# Nanobody substitutions against a Mycobacteriaceae cupin

The surface covered by this nanobody, on a cupin from Mycobacteriaceae, combined a short strand near the target's C-terminus with neighbouring loops. It offered hydrophobic side chains, exposed backbone and some acidic groups. Every structure here was predicted, and every binding outcome was inferred from those models without any measurement.

Target sequence: MTFFDIGQRGVDGVTKIEAANAYGQMADGRHGTFLRFTPGFVSPLHSHSADYAAVVIKGTMANYKPGETPIPLGPGGFWYQKGKQAHTTACVSETEGLIFLIQGVGFDAQIPPVTD

Starting nanobody: DVQLVESGGGSVQAGGSLRLSCAASGKISLGYTAGWFRQAPGKEREGVAAGRVSKDKIYYADSVKGRFTVSLDNAENTVYLQMNSLKPEDTALYYCAAVDSPFLRSLLPESYDYWGQGTQVTVSS

Residues are numbered sequentially along each chain, not by an antibody scheme. The nanobody's CDR3 hydrogen-bonded, backbone to backbone, with the target strand from Ala109 to Ile111, while CDR2 reached the loops around target Asp28 and Pro112. Each candidate was made from the running best, initially the starting design, and compared with it.

## 1. S106G

Ser106, in the binder's CDR3, rested against target Ile111. With glycine there, computed binding went down sharply, and the complex could not be modelled reliably. Glycine's flexibility may have loosened the segment that pairs with the target strand.

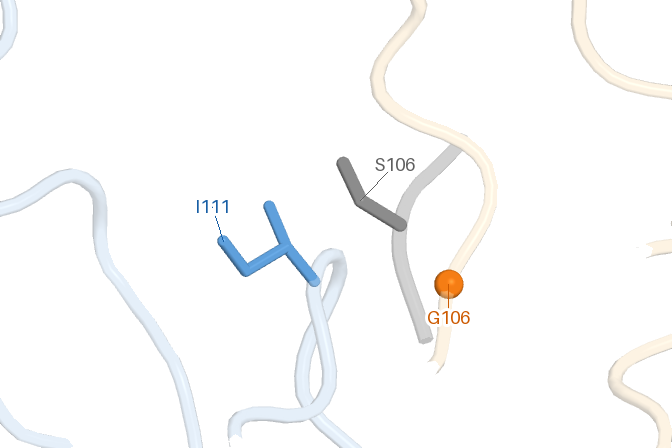
S106G beside target Ile111, with the old side chain gray, the new one orange and target residues blue. Throughout, dashed lines are the polar contacts of just the one model drawn; the discussion ignores those that don't recur across predictions.

## 2. L104M and L107V

In CDR3, Leu104 lay against target Gln8, and Leu107 shared a backbone hydrogen bond with target Ile111. Computed binding went down steeply. Met104 added contacts with target Gly7 and Ala109, Val107 added target Pro112, and binder Asp113 formed a salt bridge with target Arg9. However, binder Tyr59 lost its hydrogen bond to target Pro112 and its contact with Val114, suggesting a costly shift in fit.

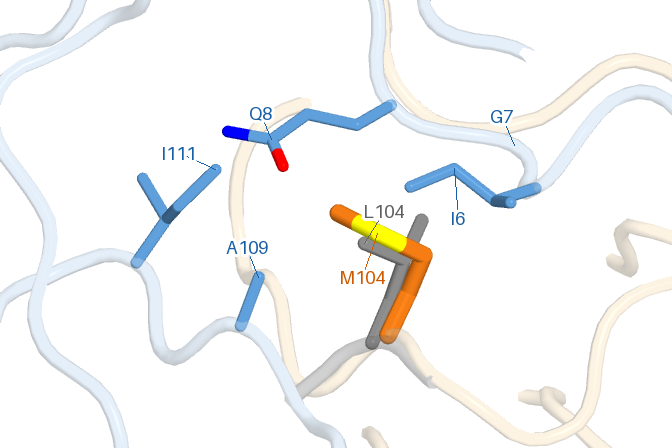
L104M with target Gly7, Gln8 and Ala109.

## 3. Y59E and F103Y

CDR2's Tyr59 hydrogen-bonded to the backbone of target Pro112 and Pro113 and leaned on Pro112 and Val114. CDR3's Phe103 sat in a hydrophobic pocket of target Phe4, Ile6, Met26, Ala27 and Phe107. Together, the substitutions sent computed binding down. Tyr103 kept the pocket contacts, whereas Glu59 only grazed target Gln110 and Val114, making it the likelier, though unproven, cause.

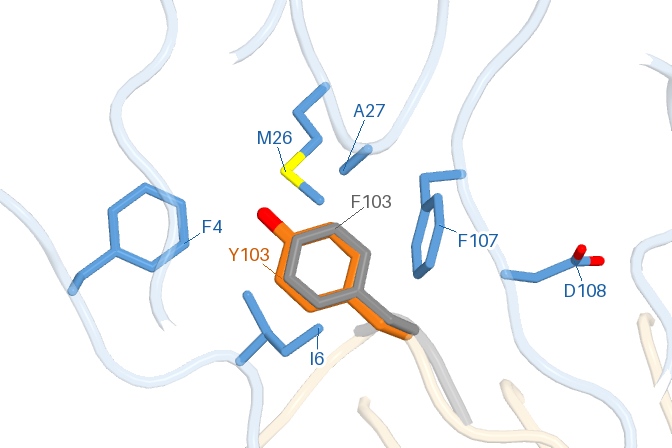
F103Y among target Phe4, Ile6, Met26, Ala27 and Phe107.

## 4. Y59W

Here only binder Tyr59, the partner of target Pro112, Pro113 and Val114, was replaced. Computed binding went far down. Tryptophan touched target Gln110 and Val114 but made neither backbone hydrogen bond, and binder Pro102 left target Ala27. The Asp113 bridge to target Arg9 reappeared without compensating. A larger ring apparently could not replace tyrosine's well-placed hydroxyl.

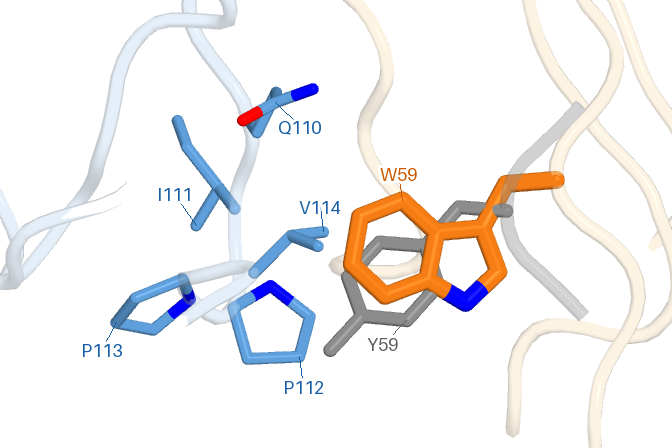
Y59W beside target Gln110 through Val114.

## 5. R105I

CDR3's Arg105 paired its backbone with target Ala109 and Ile111 and lay along Gln110. Isoleucine brought computed binding down. The pairing survived, but the Gln110 contact went, as did those of binder Tyr59 with target Pro112 and binder Pro102 with target Ala27. Although binder Lys55 gained a salt bridge to target Asp28, the short, branched side chain seemingly disturbed the wider fit.

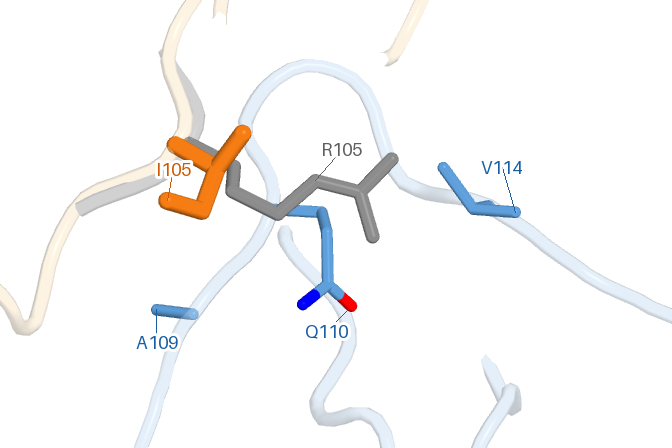
R105I with target Ala109, Gln110 and Val114.

## 6. R52K

Arg52 in CDR2 formed a salt bridge with target Asp28 and a hydrogen bond to the backbone of Ala27. Computed binding went down with lysine, despite the conserved charge. Lys52 held no lasting contact, and binder Pro102 lost target Ala27. Arginine's longer reach and branched hydrogen-bonding head probably let it serve both partners.

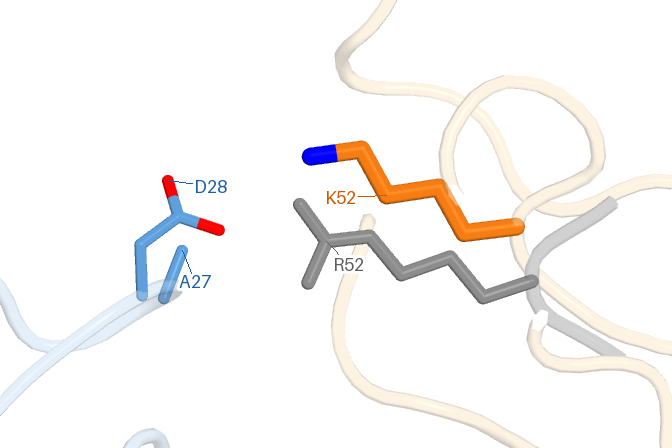
R52K near target Ala27 and Asp28.

## 7. F103L

Leucine replaced binder Phe103 in the pocket spanning target Phe4 to Phe107. Computed binding went down. Leu103 kept the backbone hydrogen bond to target Ala109 and most pocket contacts but no longer reached Phe4, so it probably underfilled the space.

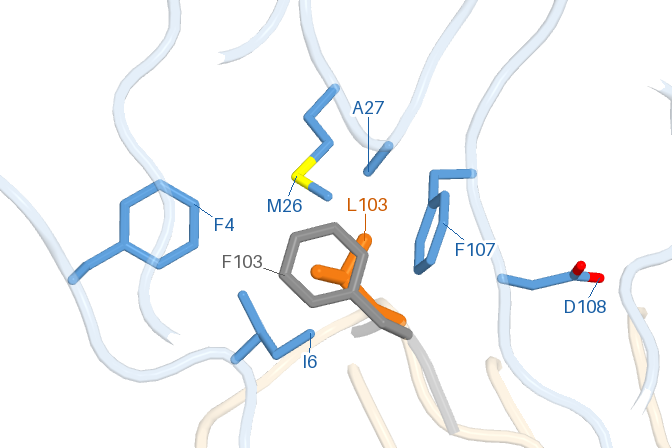
F103L among target Phe4, Ile6, Met26, Ala27 and Phe107.

## 8. F103W and L108E

This candidate changed the binder's pocket residue, Phe103, and CDR3's Leu108, which touched target Ile111. The pair took computed binding down. Both new residues kept their predecessors' partners, while binder Pro102 lost target Ala27 and binder Lys55 bridged to target Asp28. A crowded pocket or a charge beside hydrophobic Ile111 could each have been responsible.

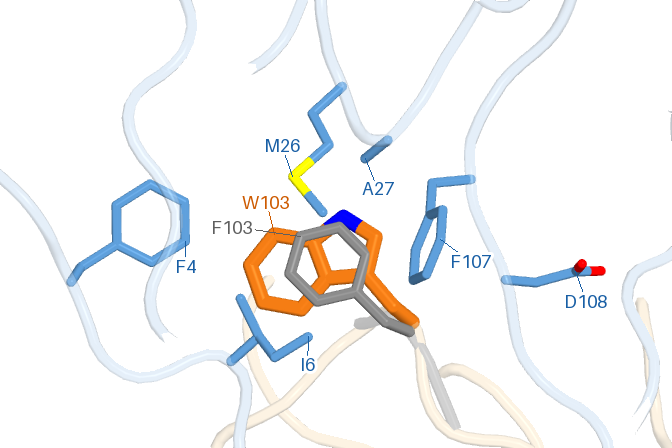
F103W among target Phe4, Ile6, Met26, Ala27 and Phe107.

## 9. F103D

Aspartate took the place of binder Phe103 among the target's hydrophobic side chains. Computed binding went down heavily. Asp103 kept its backbone bond to target Ala109 but abandoned the pocket for target Asp108, a like charge. New binder contacts with target Gly7 and Arg9 did not offset what was probably the cost of an empty pocket.

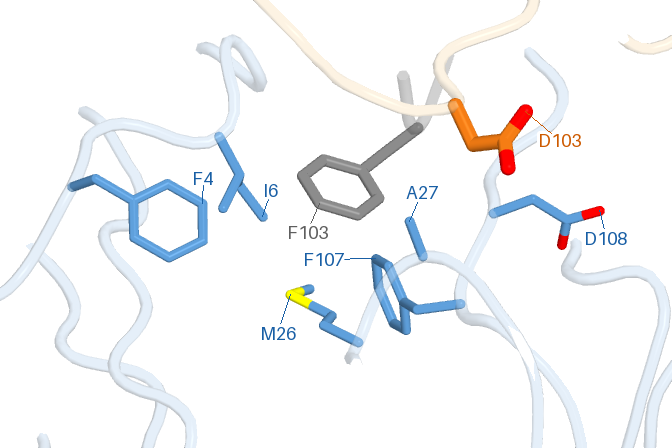
F103D with target Phe4, Ile6, Met26, Ala27, Phe107 and Asp108.

## 10. F103W and L108Q

Tryptophan again replaced binder Phe103 in the pocket, now with glutamine for binder Leu108 beside target Ile111. Computed binding went down. Trp103 added a hydrogen bond to the backbone of target Ile6 and Gln108 kept Ile111, but binder Leu104 lost target Gln8. Charge at position 108 was therefore not needed for a decline, although tryptophan's share remained unresolved.

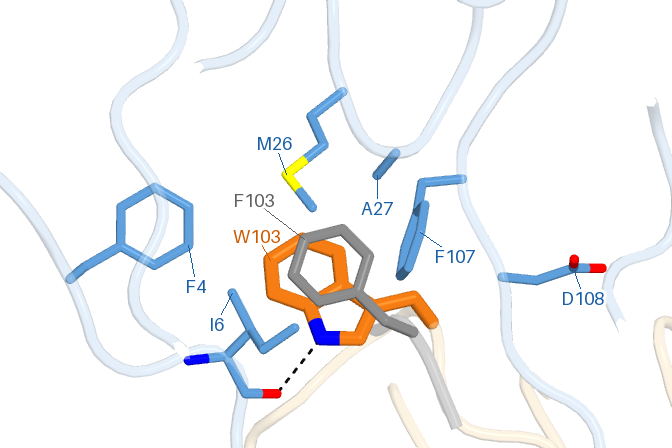
F103W with target Phe4, Ile6, Met26, Ala27 and Phe107.

## 11. V99E and S111D

Both positions lay at CDR3's margins: binder Val99 had no persistent partner, and binder Ser111 brushed target Ile111. Computed binding went down. Glu99 only skimmed target Gly7, and Asp111 skimmed target Gly7, Arg9 and Ile111. The acids may have shed some water without gaining a salt bridge in return.

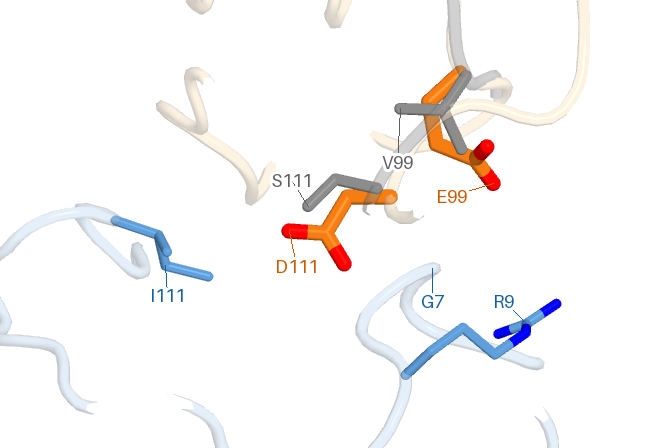
S111D and V99E near target Gly7, Arg9 and Ile111.

## 12. L108F

Binder Leu108, against target Ile111, became phenylalanine. Computed binding stayed about level, and the substitution was not kept. The ring made the same contact, suggesting room for a larger hydrophobic group but no reward for it.

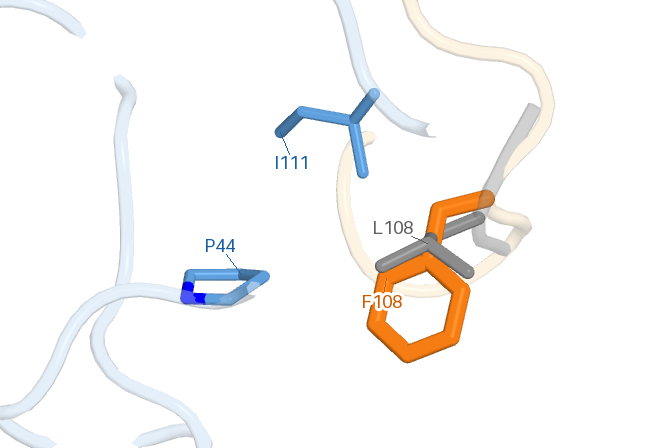
L108F with target Pro44 and Ile111.

## 13. P102R

CDR3's Pro102 rested on target Ala27. With arginine, computed binding went up, and this candidate became the running best. Arg102 also touched Ala27, so the contacts did not explain the gain. A freer backbone or positive charge near target Asp28 might have helped.

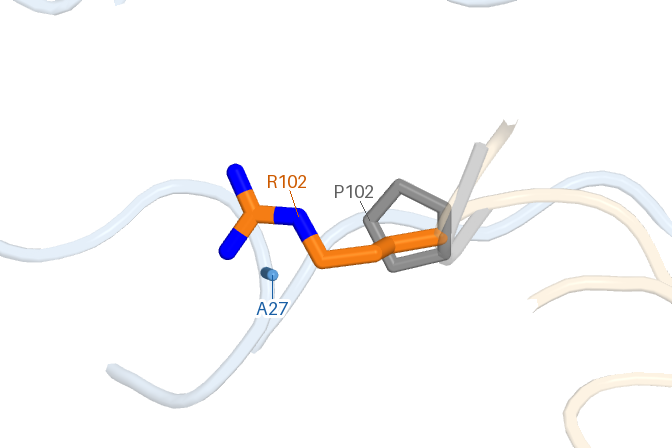
P102R beside target Ala27.

## 14. Y32D and K55R

CDR1's Tyr32 had no regular contact with the target, and CDR2's Lys55 only brushed target Asp28. Computed binding went up, and both substitutions joined P102R in the running best. Arg55 formed a salt bridge with Asp28, while Asp32 stayed uninvolved. The bridge was a plausible cause, but neither substitution was tested alone.

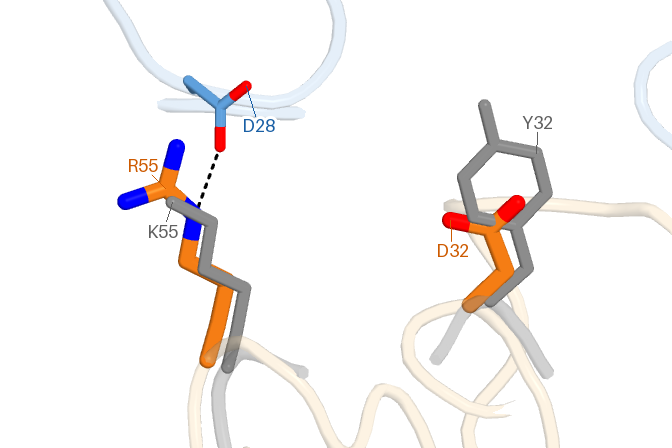
K55R and Y32D with target Asp28.

## 15. F103G and L107F

Binder Phe103 filled the pocket, and binder Leu107 bonded through its backbone to target Ile111. Replacing both drove computed binding far down and left no trustworthy model of the complex. Losing the pocket side chain would fit the earlier candidates, though L107F may have contributed.

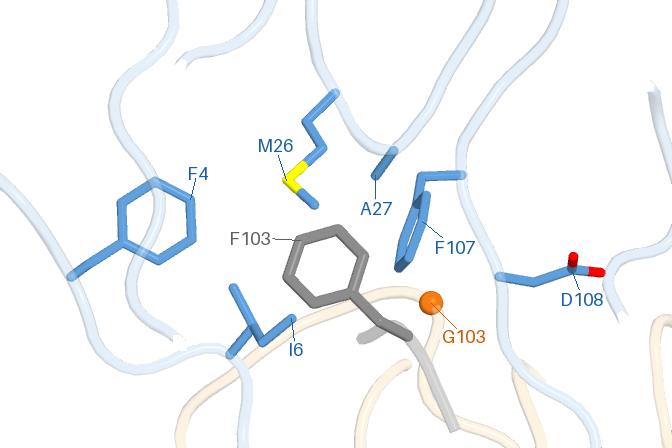
F103G among target Phe4, Ile6, Met26, Ala27 and Phe107.

## 16. F103W and R105L

These substitutions altered binder Phe103 in the pocket and binder Arg105 alongside target Gln110. Computed binding went down by a wide margin. Trp103 kept the pocket contacts, and Leu105 kept the strand pairing and Gln110 while adding target Asp108. The contacts left the drop unexplained, though removing a positive charge near that acid may have mattered.

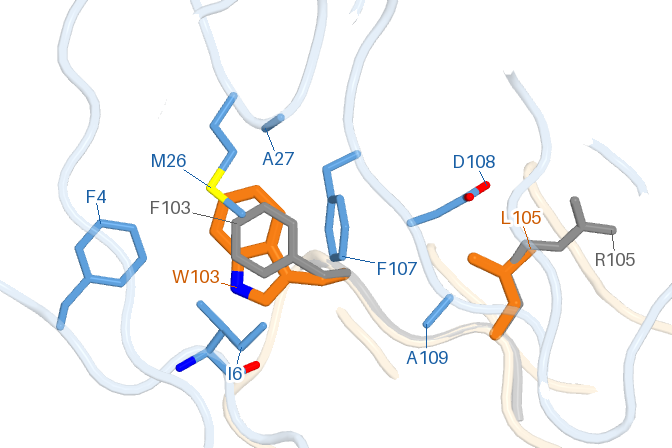
F103W and R105L with target Phe4, Ile6, Met26, Ala27, Phe107, Asp108 and Ala109.

## 17. Y59F and R102H

In the running best, Tyr59 touched target Ile111, Pro112 and Val114 and hydrogen-bonded to Pro112 and Pro113; binder Arg102 touched target Ala27. Computed binding went down sharply. Phe59 preserved the packing but, lacking a hydroxyl, lost the hydrogen bonds, and His102 came away from Ala27. Either loss could have outweighed the new contacts of binder Leu104 with target Gly7 and binder Leu107 with target Pro112.

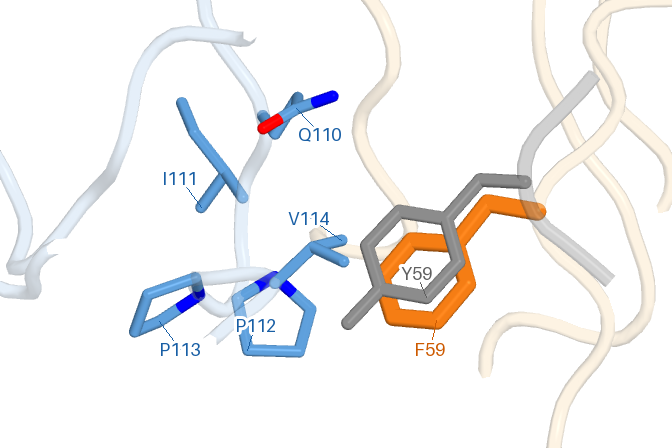
Y59F beside target Gln110 through Val114.

## 18. S101D and L104H

CDR3's Ser101 hydrogen-bonded to the backbone of target Ile6, and binder Leu104 lay against target Gln8. Computed binding went down steeply, with no dependable placement of the nanobody. Aspartate cannot normally donate a hydrogen bond as serine can, and histidine is more polar than leucine, so either may have unseated the loop.

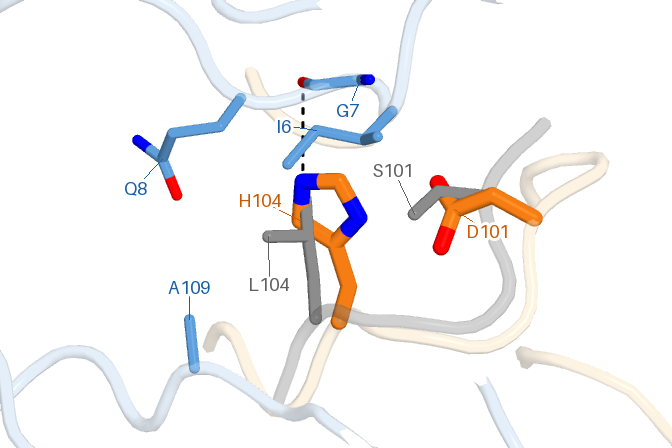
L104H and S101D near target Ile6, Gly7, Gln8 and Ala109.

## The overall best and what the target wants

Candidate 14 was the overall best. It carried Y32D, K55R and P102R, with computed binding above the start and a confidently predicted interface.

Final nanobody: DVQLVESGGGSVQAGGSLRLSCAASGKISLGDTAGWFRQAPGKEREGVAAGRVSRDKIYYADSVKGRFTVSLDNAENTVYLQMNSLKPEDTALYYCAAVDSRFLRSLLPESYDYWGQGTQVTVSS

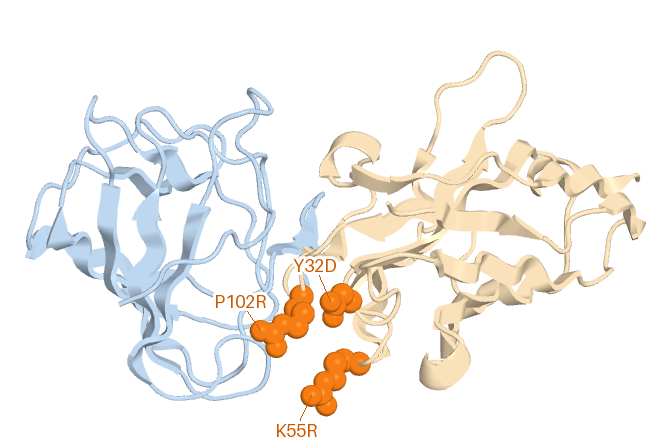
The final complex, with the target pale blue, the binder pale orange and side chains that differ from the start as orange spheres.

The predictions favored phenylalanine at binder position 103, filling the pocket of target Phe4, Ile6, Met26, Ala27 and Phe107. They also favored an intact CDR3 pairing with target Ala109 and Ile111, retaining binder Arg105 and Ser106. Binder position 59 appeared to need tyrosine's ring and hydroxyl against the target's proline-rich loop, and position 52 needed arginine for target Ala27 and Asp28. Gains came with further arginines on that side, at binder 102 and, alongside Y32D, at 55. Binder 108 accepted leucine or phenylalanine. Binder Ser101, Leu104 and Leu107 seemed worth keeping, though they were changed only in pairs.

The predictions argued against a smaller or charged residue in the pocket, glycine in the pairing segment, and added acids at CDR3's margins. Extra peripheral contacts, including the salt bridge to target Arg9, never made up for disturbing the central ones.